Substitutions in a nanobody against a Bro-N domain protein

The target is a Bro-N domain-containing protein from Enterobacterales: MTNQLTFKAHTLETVEHDGKIWFTAATLAKALEYSRGDKITQLYSRNADEFTPCMSINLNLRFNGLNNSLREKAVRVFSLRGAHLISMFASTPVAKEFRRWLLDLIEEEAKRQQQALPVP

The starting nanobody, numbered sequentially along its chain, is: DVQLVESGGGLVQPGGSLRLSCAASGRTFSVSSMGWFRQAPGKAREFVVAINFQGRTKDAVSLEGRFTISRDNAKNTVYLQINSLRPEDTAVYYCASVSLLLLKDLDRPEQYLYWGQGTLVTVSS

The predicted pose of the binder on its target:
Amino acid sequence: MTNQLTFKAHTLETVEHDGKIWFTAATLAKALEYSRGDKITQLYSRNADEFTPCMSINLNLRFNGLNNSLREKAVRVFSLRGAHLISMFASTPVAKEFRRWLLDLIEEEAKRQQQALPVP
Amino acid sequence: DVQLVESGGGLVQPGGSLRLSCAASGRTFSVSSMGWFRQAPGKAREFVVAINFQGRTKDAVSLEGRFTISRDNAKNTVYLQINSLRPEDTAVYYCASVSLLLLKDLDRPEQYLYWGQGTLVTVSS
Repeated sequence: MTNQLTFKAHTLETVEHDGKIWFTAATLAKALEYSRGDKITQLYSRNADEFTPCMSINLNLRFNGLNNSLREKAVRVFSLRGAHLISMFASTPVAKEFRRWLLDLIEEEAKRQQQALPVP
Repeated sequence: DVQLVESGGGLVQPGGSLRLSCAASGRTFSVSSMGWFRQAPGKAREFVVAINFQGRTKDAVSLEGRFTISRDNAKNTVYLQINSLRPEDTAVYYCASVSLLLLKDLDRPEQYLYWGQGTLVTVSS
């Protein structure tokens, strides 16, 4: 079962890993309205020195192959913070709105984590 | 900021039903996970039922499936259907919300950032 979010008219698939939500490069391409998924991978490769492991990692993801077989492929995924950084390099008209949407989610994540800390 | 307003509380007889509503406002409500909690006088707040941003639900086992949550994203509203009401269901019912809460955390009140003011449900003969 695929995790899904809505941003504008886009349904965005998410991956749950290590208690966090991640986006694939293909999903970010959809959100930023690029026609090809490899645009995000290109943006990452050109700026890889700015990403930490909390922003982007490679995961083995499963997908259906031919004849309903399950296959695994290593794909690059981006956390909320990694997606925000990728969208800073994007040149599409939607990028500003997408960055604002991501920042709201990042702020809520931080507040939730702080609120969940033990009280003395 | 997200604001939550509960409605639908009132006085009902045992065996009856109620439907509570929680209207949400805020820029992230389409990604919101929503929970219902309740607090009876002199008791700790307790988890009732929740639905996350993906539509997955978790309910308190002790409530024996009498409480059902649903959501209508077009109206930014979640509903709590309460069936077979019992006197021990008397409580203030609170709606709570936070973005992107995973299923494993849905029953943890400390994970929710936004809370409504509550609506009172009284069950008495």

All structures and binding outcomes here are computed predictions, not measurements.

1. Q: L113R changes the binder's Leu113, in CDR3, which rests against Glu108, Lys111, Arg112 and Gln115 on a target helix. In which direction does predicted binding move from the parent, the best design so far? A: Sharply downward, and the parent stays. The variant has no reliable pose. Leucine probably suits the hydrocarbon stems of these long side chains, whereas arginine brings a positive charge close to two others.

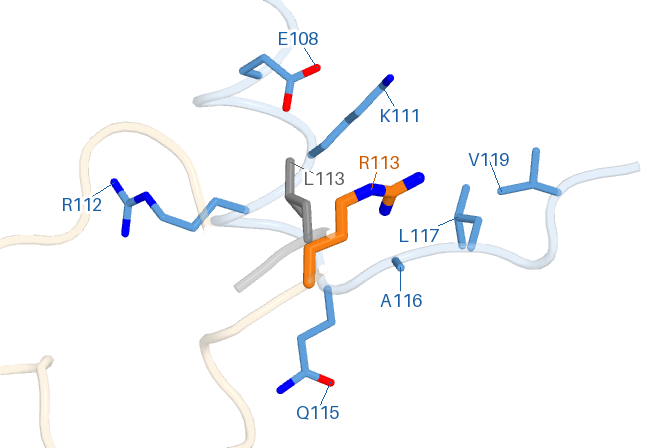
L113R is shown near the target's Glu108, Lys111, Arg112 and Gln115, with the old side chain gray, the new one orange and target residues blue. Throughout, dashed lines are the polar contacts of just the one model drawn; some don't hold up in repeat predictions, and the text doesn't count them.

2. Q: Y114L replaces the binder's Tyr114, a CDR3 residue that lies against the target's Glu108 and hydrogen bonds to it. Is the variant predicted to bind more or less avidly than the parent? A: Far less avidly, so it is dropped. Its placement on the target is uncertain. Leucine has neither the ring nor the hydroxyl, and either loss could matter.

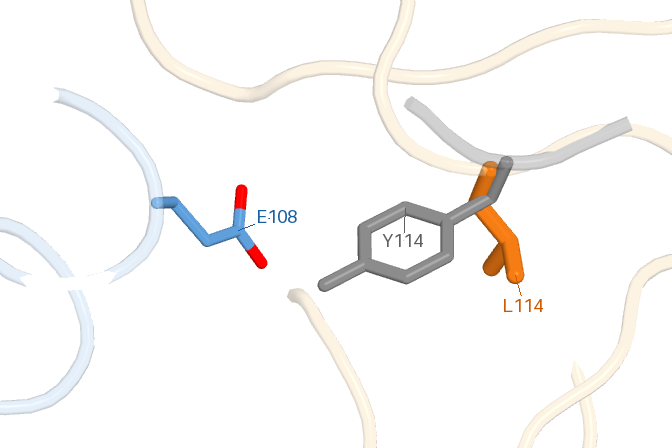
Y114L is laid onto the parent's pose beside the target's Glu108.

3. Q: L101M alters the binder's Leu101 in CDR3, which only grazes the target's Arg112. Is the variant expected to hold on as well as the parent? A: No, much less well, and Leu101 stays. No dependable pose emerges. So light a contact does not explain the result, though the branched leucine may help shape the loop.

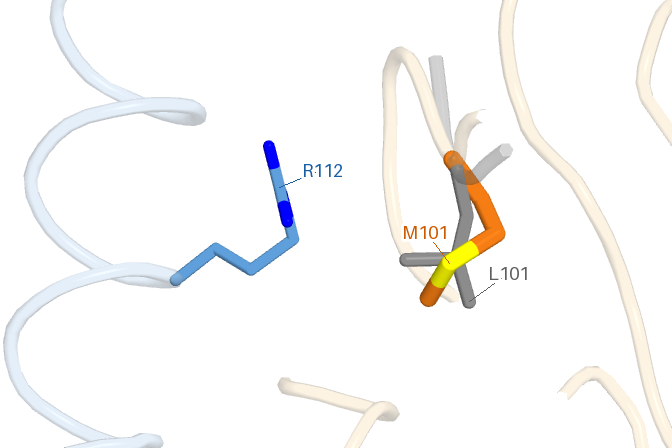
L101M is shown with the target's Arg112.

4. Q: S99F changes the binder's Ser99 in CDR3, which touches the target's Glu108 and hydrogen bonds to it through both backbone and side chain. Which way does predicted binding go? A: Steeply down, leaving the parent in place. The variant cannot be positioned with confidence. Phenylalanine removes the hydroxyl that bonds to the glutamate, and its ring may also crowd the site.

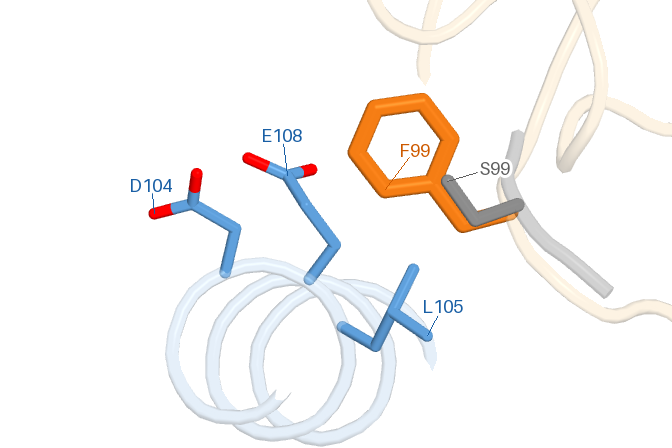
S99F is shown with the target's Asp104, Leu105 and Glu108.

5. Q: L113Q puts glutamine in place of the binder's Leu113, which lies along the target's Glu108, Lys111, Arg112 and Gln115. Is modelled binding stronger or weaker? A: Much weaker, and the substitution is discarded. Again the pose is unresolved. Since neutral glutamine also fares badly, charge repulsion cannot be the whole explanation here. The shared loss is probably leucine's nonpolar packing.

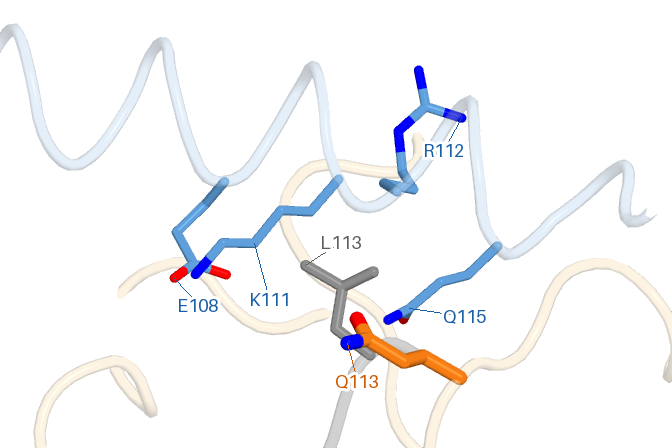
L113Q is shown among the target's Glu108, Lys111, Arg112 and Gln115.

6. Q: S99D gives the binder an aspartate where Ser99 hydrogen bonds to the target's Glu108. Does the predicted hold match the parent's? A: No, it falls far short, and serine remains. There is no trustworthy pose to inspect. Like phenylalanine, aspartate lacks the donor hydroxyl, and it would also set one negative charge beside another.

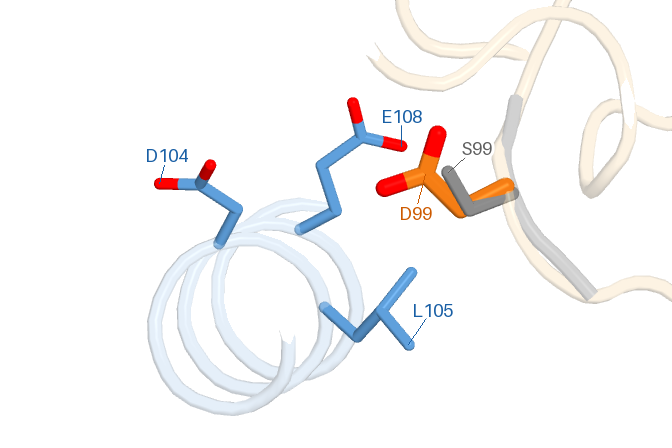
S99D is laid onto the parent's pose near the target's Asp104, Leu105 and Glu108.

7. Q: V31I and S99A come together. The binder's Val31, in CDR1, contacts the target's Trp101 and Leu105, while Ser99 bonds to Glu108. What is the direction of the predicted change? A: Strongly downward, so neither is kept. The complex is not modelled with confidence, and the two effects cannot be separated. Losing the serine hydroxyl would fit the other results at position 99, but the larger isoleucine could also contribute.

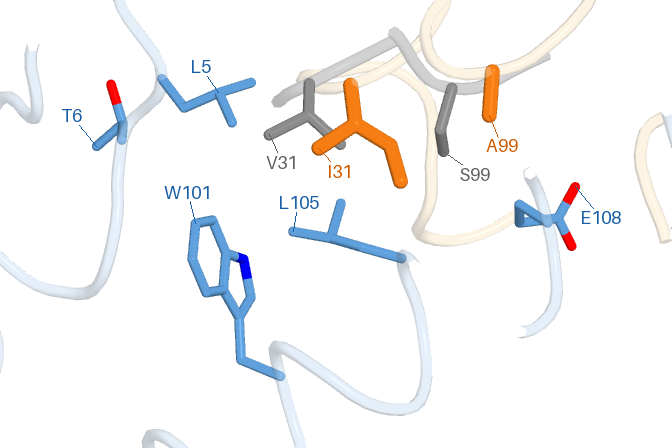
V31I and S99A are shown with the target's Leu5, Trp101, Leu105 and Glu108.

8. Q: L102T changes the binder's Leu102 in CDR3, which nestles against the target's Glu16, Gly19 and Ile21, on two strands and the loop between them. Is predicted binding more or less avid? A: Less avid, and the parent stands. The variant's pose is in doubt. Threonine is shorter and more polar, so it probably covers Ile21 and its surroundings less well.

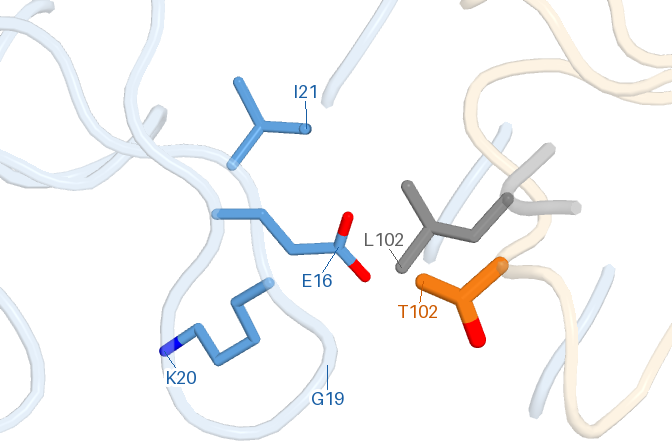
L102T is shown with the target's Glu16, Gly19, Lys20 and Ile21.

9. Q: T28S removes a methyl group from the binder's Thr28 in CDR1, which just brushes the target's Asp104 and Glu108. Is the variant predicted to hold on as well? A: Yes, and even better, so it becomes the parent. Ser28 makes no consistent target contact. The binder's Arg27 now leans on Asp104, while its Gln111 stops packing against the target's Arg112. The benefit may be indirect, with the smaller residue letting CDR1 settle differently.

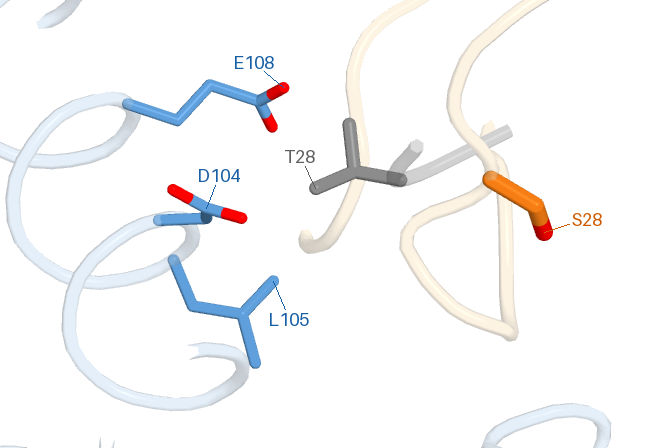
T28S is shown with the target's Asp104, Leu105 and Glu108.

10. Q: F29S and V31A shrink two of the binder's CDR1 residues. In the current parent, Phe29 lies against the target's Asp104 and Leu105, and Val31 against Leu5. Which way does computed binding move? A: Upward, and both substitutions pass into the new parent. Ser29 touches the target's Trp101, Ala31 has no lasting contact, and the binder's framework Arg71 now meets the target's Gln4. Less bulk may let the loop sit more comfortably, but neither substitution can be credited alone.

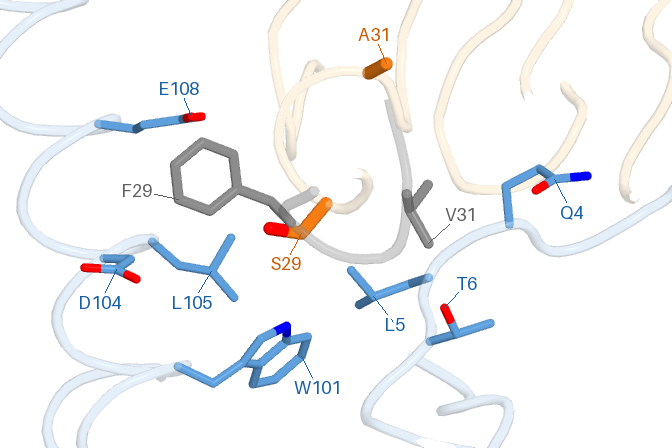
F29S and V31A are shown with the target's Gln4, Leu5, Trp101, Asp104 and Leu105.

11. Q: S32Y enlarges the binder's Ser32 in CDR1, which scarcely reaches the target's Gln4 and Leu5. Is the variant expected to bind more or less avidly? A: More avidly, and it takes over as parent. Tyr32 packs against the target's Gln4, Leu5, Trp101 and Leu105, and hydrogen bonds to Trp101 and the backbone of Thr6. Elsewhere, the binder's Leu113 gains contact with Gln115, while its Phe53 loses Thr14 and its Leu100 loses Leu5. The ring probably fills a largely nonpolar space between the target's N-terminal segment and its helix, with the hydroxyl finding polar partners.

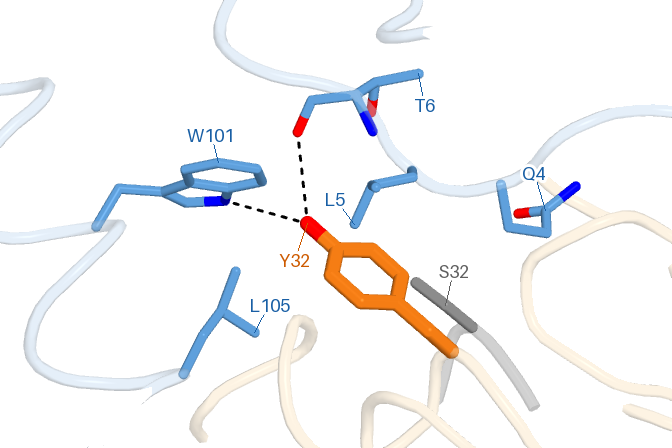
S32Y is shown with the target's Gln4, Leu5, Thr6, Trp101 and Leu105.

12. Q: S30K replaces the binder's Ser30, a CDR1 residue hydrogen bonded to the target's Glu108. Does the modelled grip stay as good? A: No, it is much poorer, and Ser30 is retained. Despite its opposite charge, Lys30 makes no stable contact with the glutamate or any other target residue. The binder's Leu100 gains Leu105, but Arg27 loses its packing on Asp104, and Tyr32 its packing on Gln4 and Trp101. Lysine seems too long to replace the close hydrogen bond and may displace the loop.

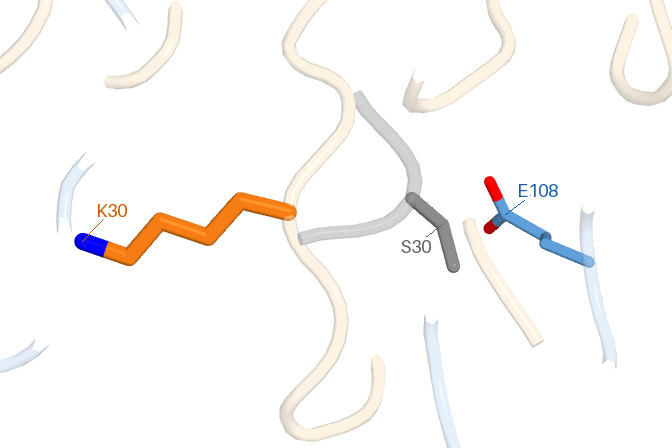
S30K is shown with the target's Glu108.

13. Q: Y32R exchanges the binder's Tyr32, which packs on the target's Gln4, Leu5, Trp101 and Leu105 and hydrogen bonds to Thr6 and Trp101. Does predicted binding rise or fall? A: It falls a long way, so tyrosine stays. Arg32 forms a salt bridge with the target's Glu108 but keeps none of the tyrosine's contacts. The binder also loses the Ser30 bond to Glu108 and the packing of Arg27 on Asp104 and Arg71 on Gln4. A salt bridge apparently cannot make up for an emptied nonpolar site and disturbed neighbors.

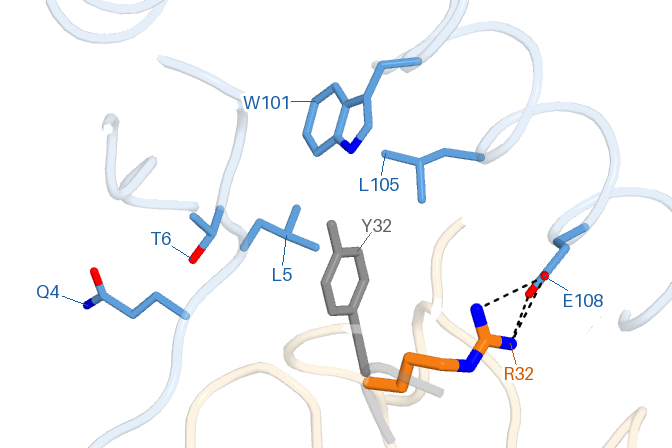
Y32R is shown with the target's Gln4, Leu5, Thr6, Trp101, Leu105 and Glu108.

14. Q: D105I changes the binder's Asp105 in CDR3, which has only marginal contact with the target's Arg112. Is the computed binding tighter or looser? A: Much looser, and the parent is unchanged. No convincing pose is found. The direct contact is too slight to account for this, although aspartate might attract the arginine from a distance or support the loop's shape.

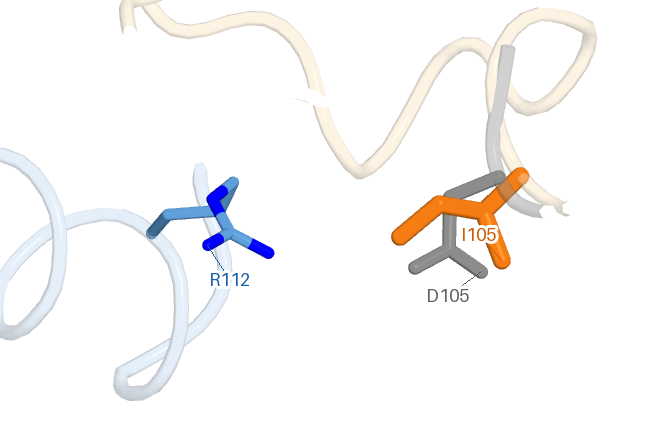
D105I is shown with the target's Arg112.

15. Q: R27D reverses the charge of the binder's Arg27 in CDR1, which rests on the target's Asp104 and forms salt bridges with it and Glu108. Is the variant predicted to hold on as well? A: No, it holds on less well, and arginine is kept. Asp27 sits close to the like-charged Asp104. The binder's Tyr32 loses its packing on Trp101, while Leu100 picks up Leu105. Trading attraction for repulsion at this acidic patch is the likely cause.

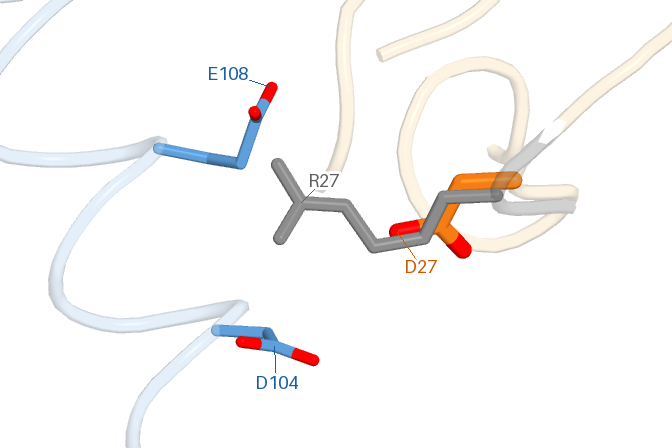
R27D is shown with the target's Asp104 and Glu108.

16. Q: L113H and Y114F alter adjacent CDR3 residues of the binder. Leu113 contacts the target's Glu108, Lys111, Arg112 and Gln115, and Tyr114 packs against and hydrogen bonds to Glu108. Where does predicted binding go? A: Far downward, and neither is adopted. The pose is unreliable. Histidine is another polar replacement for the leucine, and phenylalanine lacks the tyrosine's hydroxyl. Both fit earlier results, but this pair cannot show which matters more.

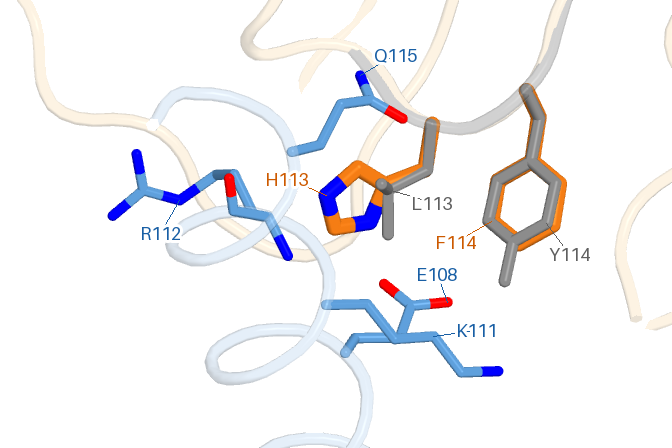
L113H and Y114F are laid onto the parent's pose with the target's Glu108, Lys111, Arg112 and Gln115.

The best design overall is variant 11, carrying T28S, F29S, V31A and S32Y, all in CDR1. It has a confidently modelled interface and is predicted to bind far better than the starting nanobody.

Its sequence is: DVQLVESGGGLVQPGGSLRLSCAASGRSSSAYSMGWFRQAPGKAREFVVAINFQGRTKDAVSLEGRFTISRDNAKNTVYLQINSLRPEDTAVYYCASVSLLLLKDLDRPEQYLYWGQGTLVTVSS

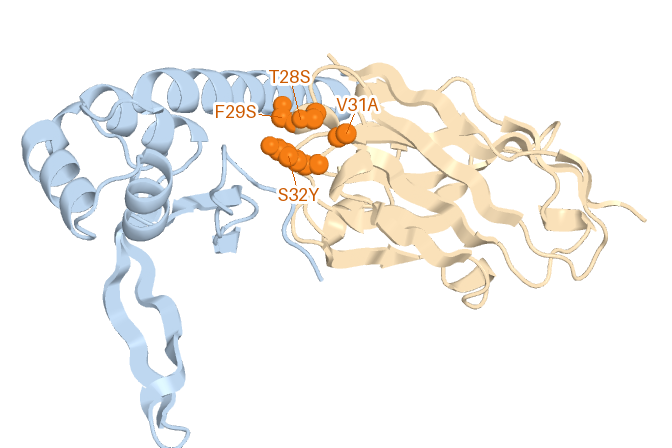
The whole final complex is shown with the target pale blue, the binder pale orange and the side chains that differ from the start as orange spheres.

The predictions favor a binder that surrounds the target's Glu108 with hydroxyl groups, from Ser30, Ser99 and Tyr114, and meets the acidic Asp104 and Glu108 with a positive charge at Arg27. They favor tyrosine at binder position 32, where it can both pack and hydrogen bond among the target's Leu5, Thr6, Trp101 and Leu105. Small residues nearby are also favored, at 28 and, as a pair, at 29 and 31.

In CDR3, the predictions favor leucine at 113 against the helix face running from Glu108 to Gln115, and at 102 against Ile21. The binder's Leu100 adds nonpolar contact with Ile21 and Leu80, and backbone hydrogen bonds reach the target's Gln115 from CDR3 and Gln4 from Phe53, though no variant changes those binder residues.

The predictions argue against polar replacements for Leu102 or Leu113, acidic residues facing Asp104 or Glu108, and giving up a well-placed hydroxyl or ring for a long positive side chain. They also favor keeping the binder's Leu101 and Asp105, which appear to matter more than their light contacts suggest.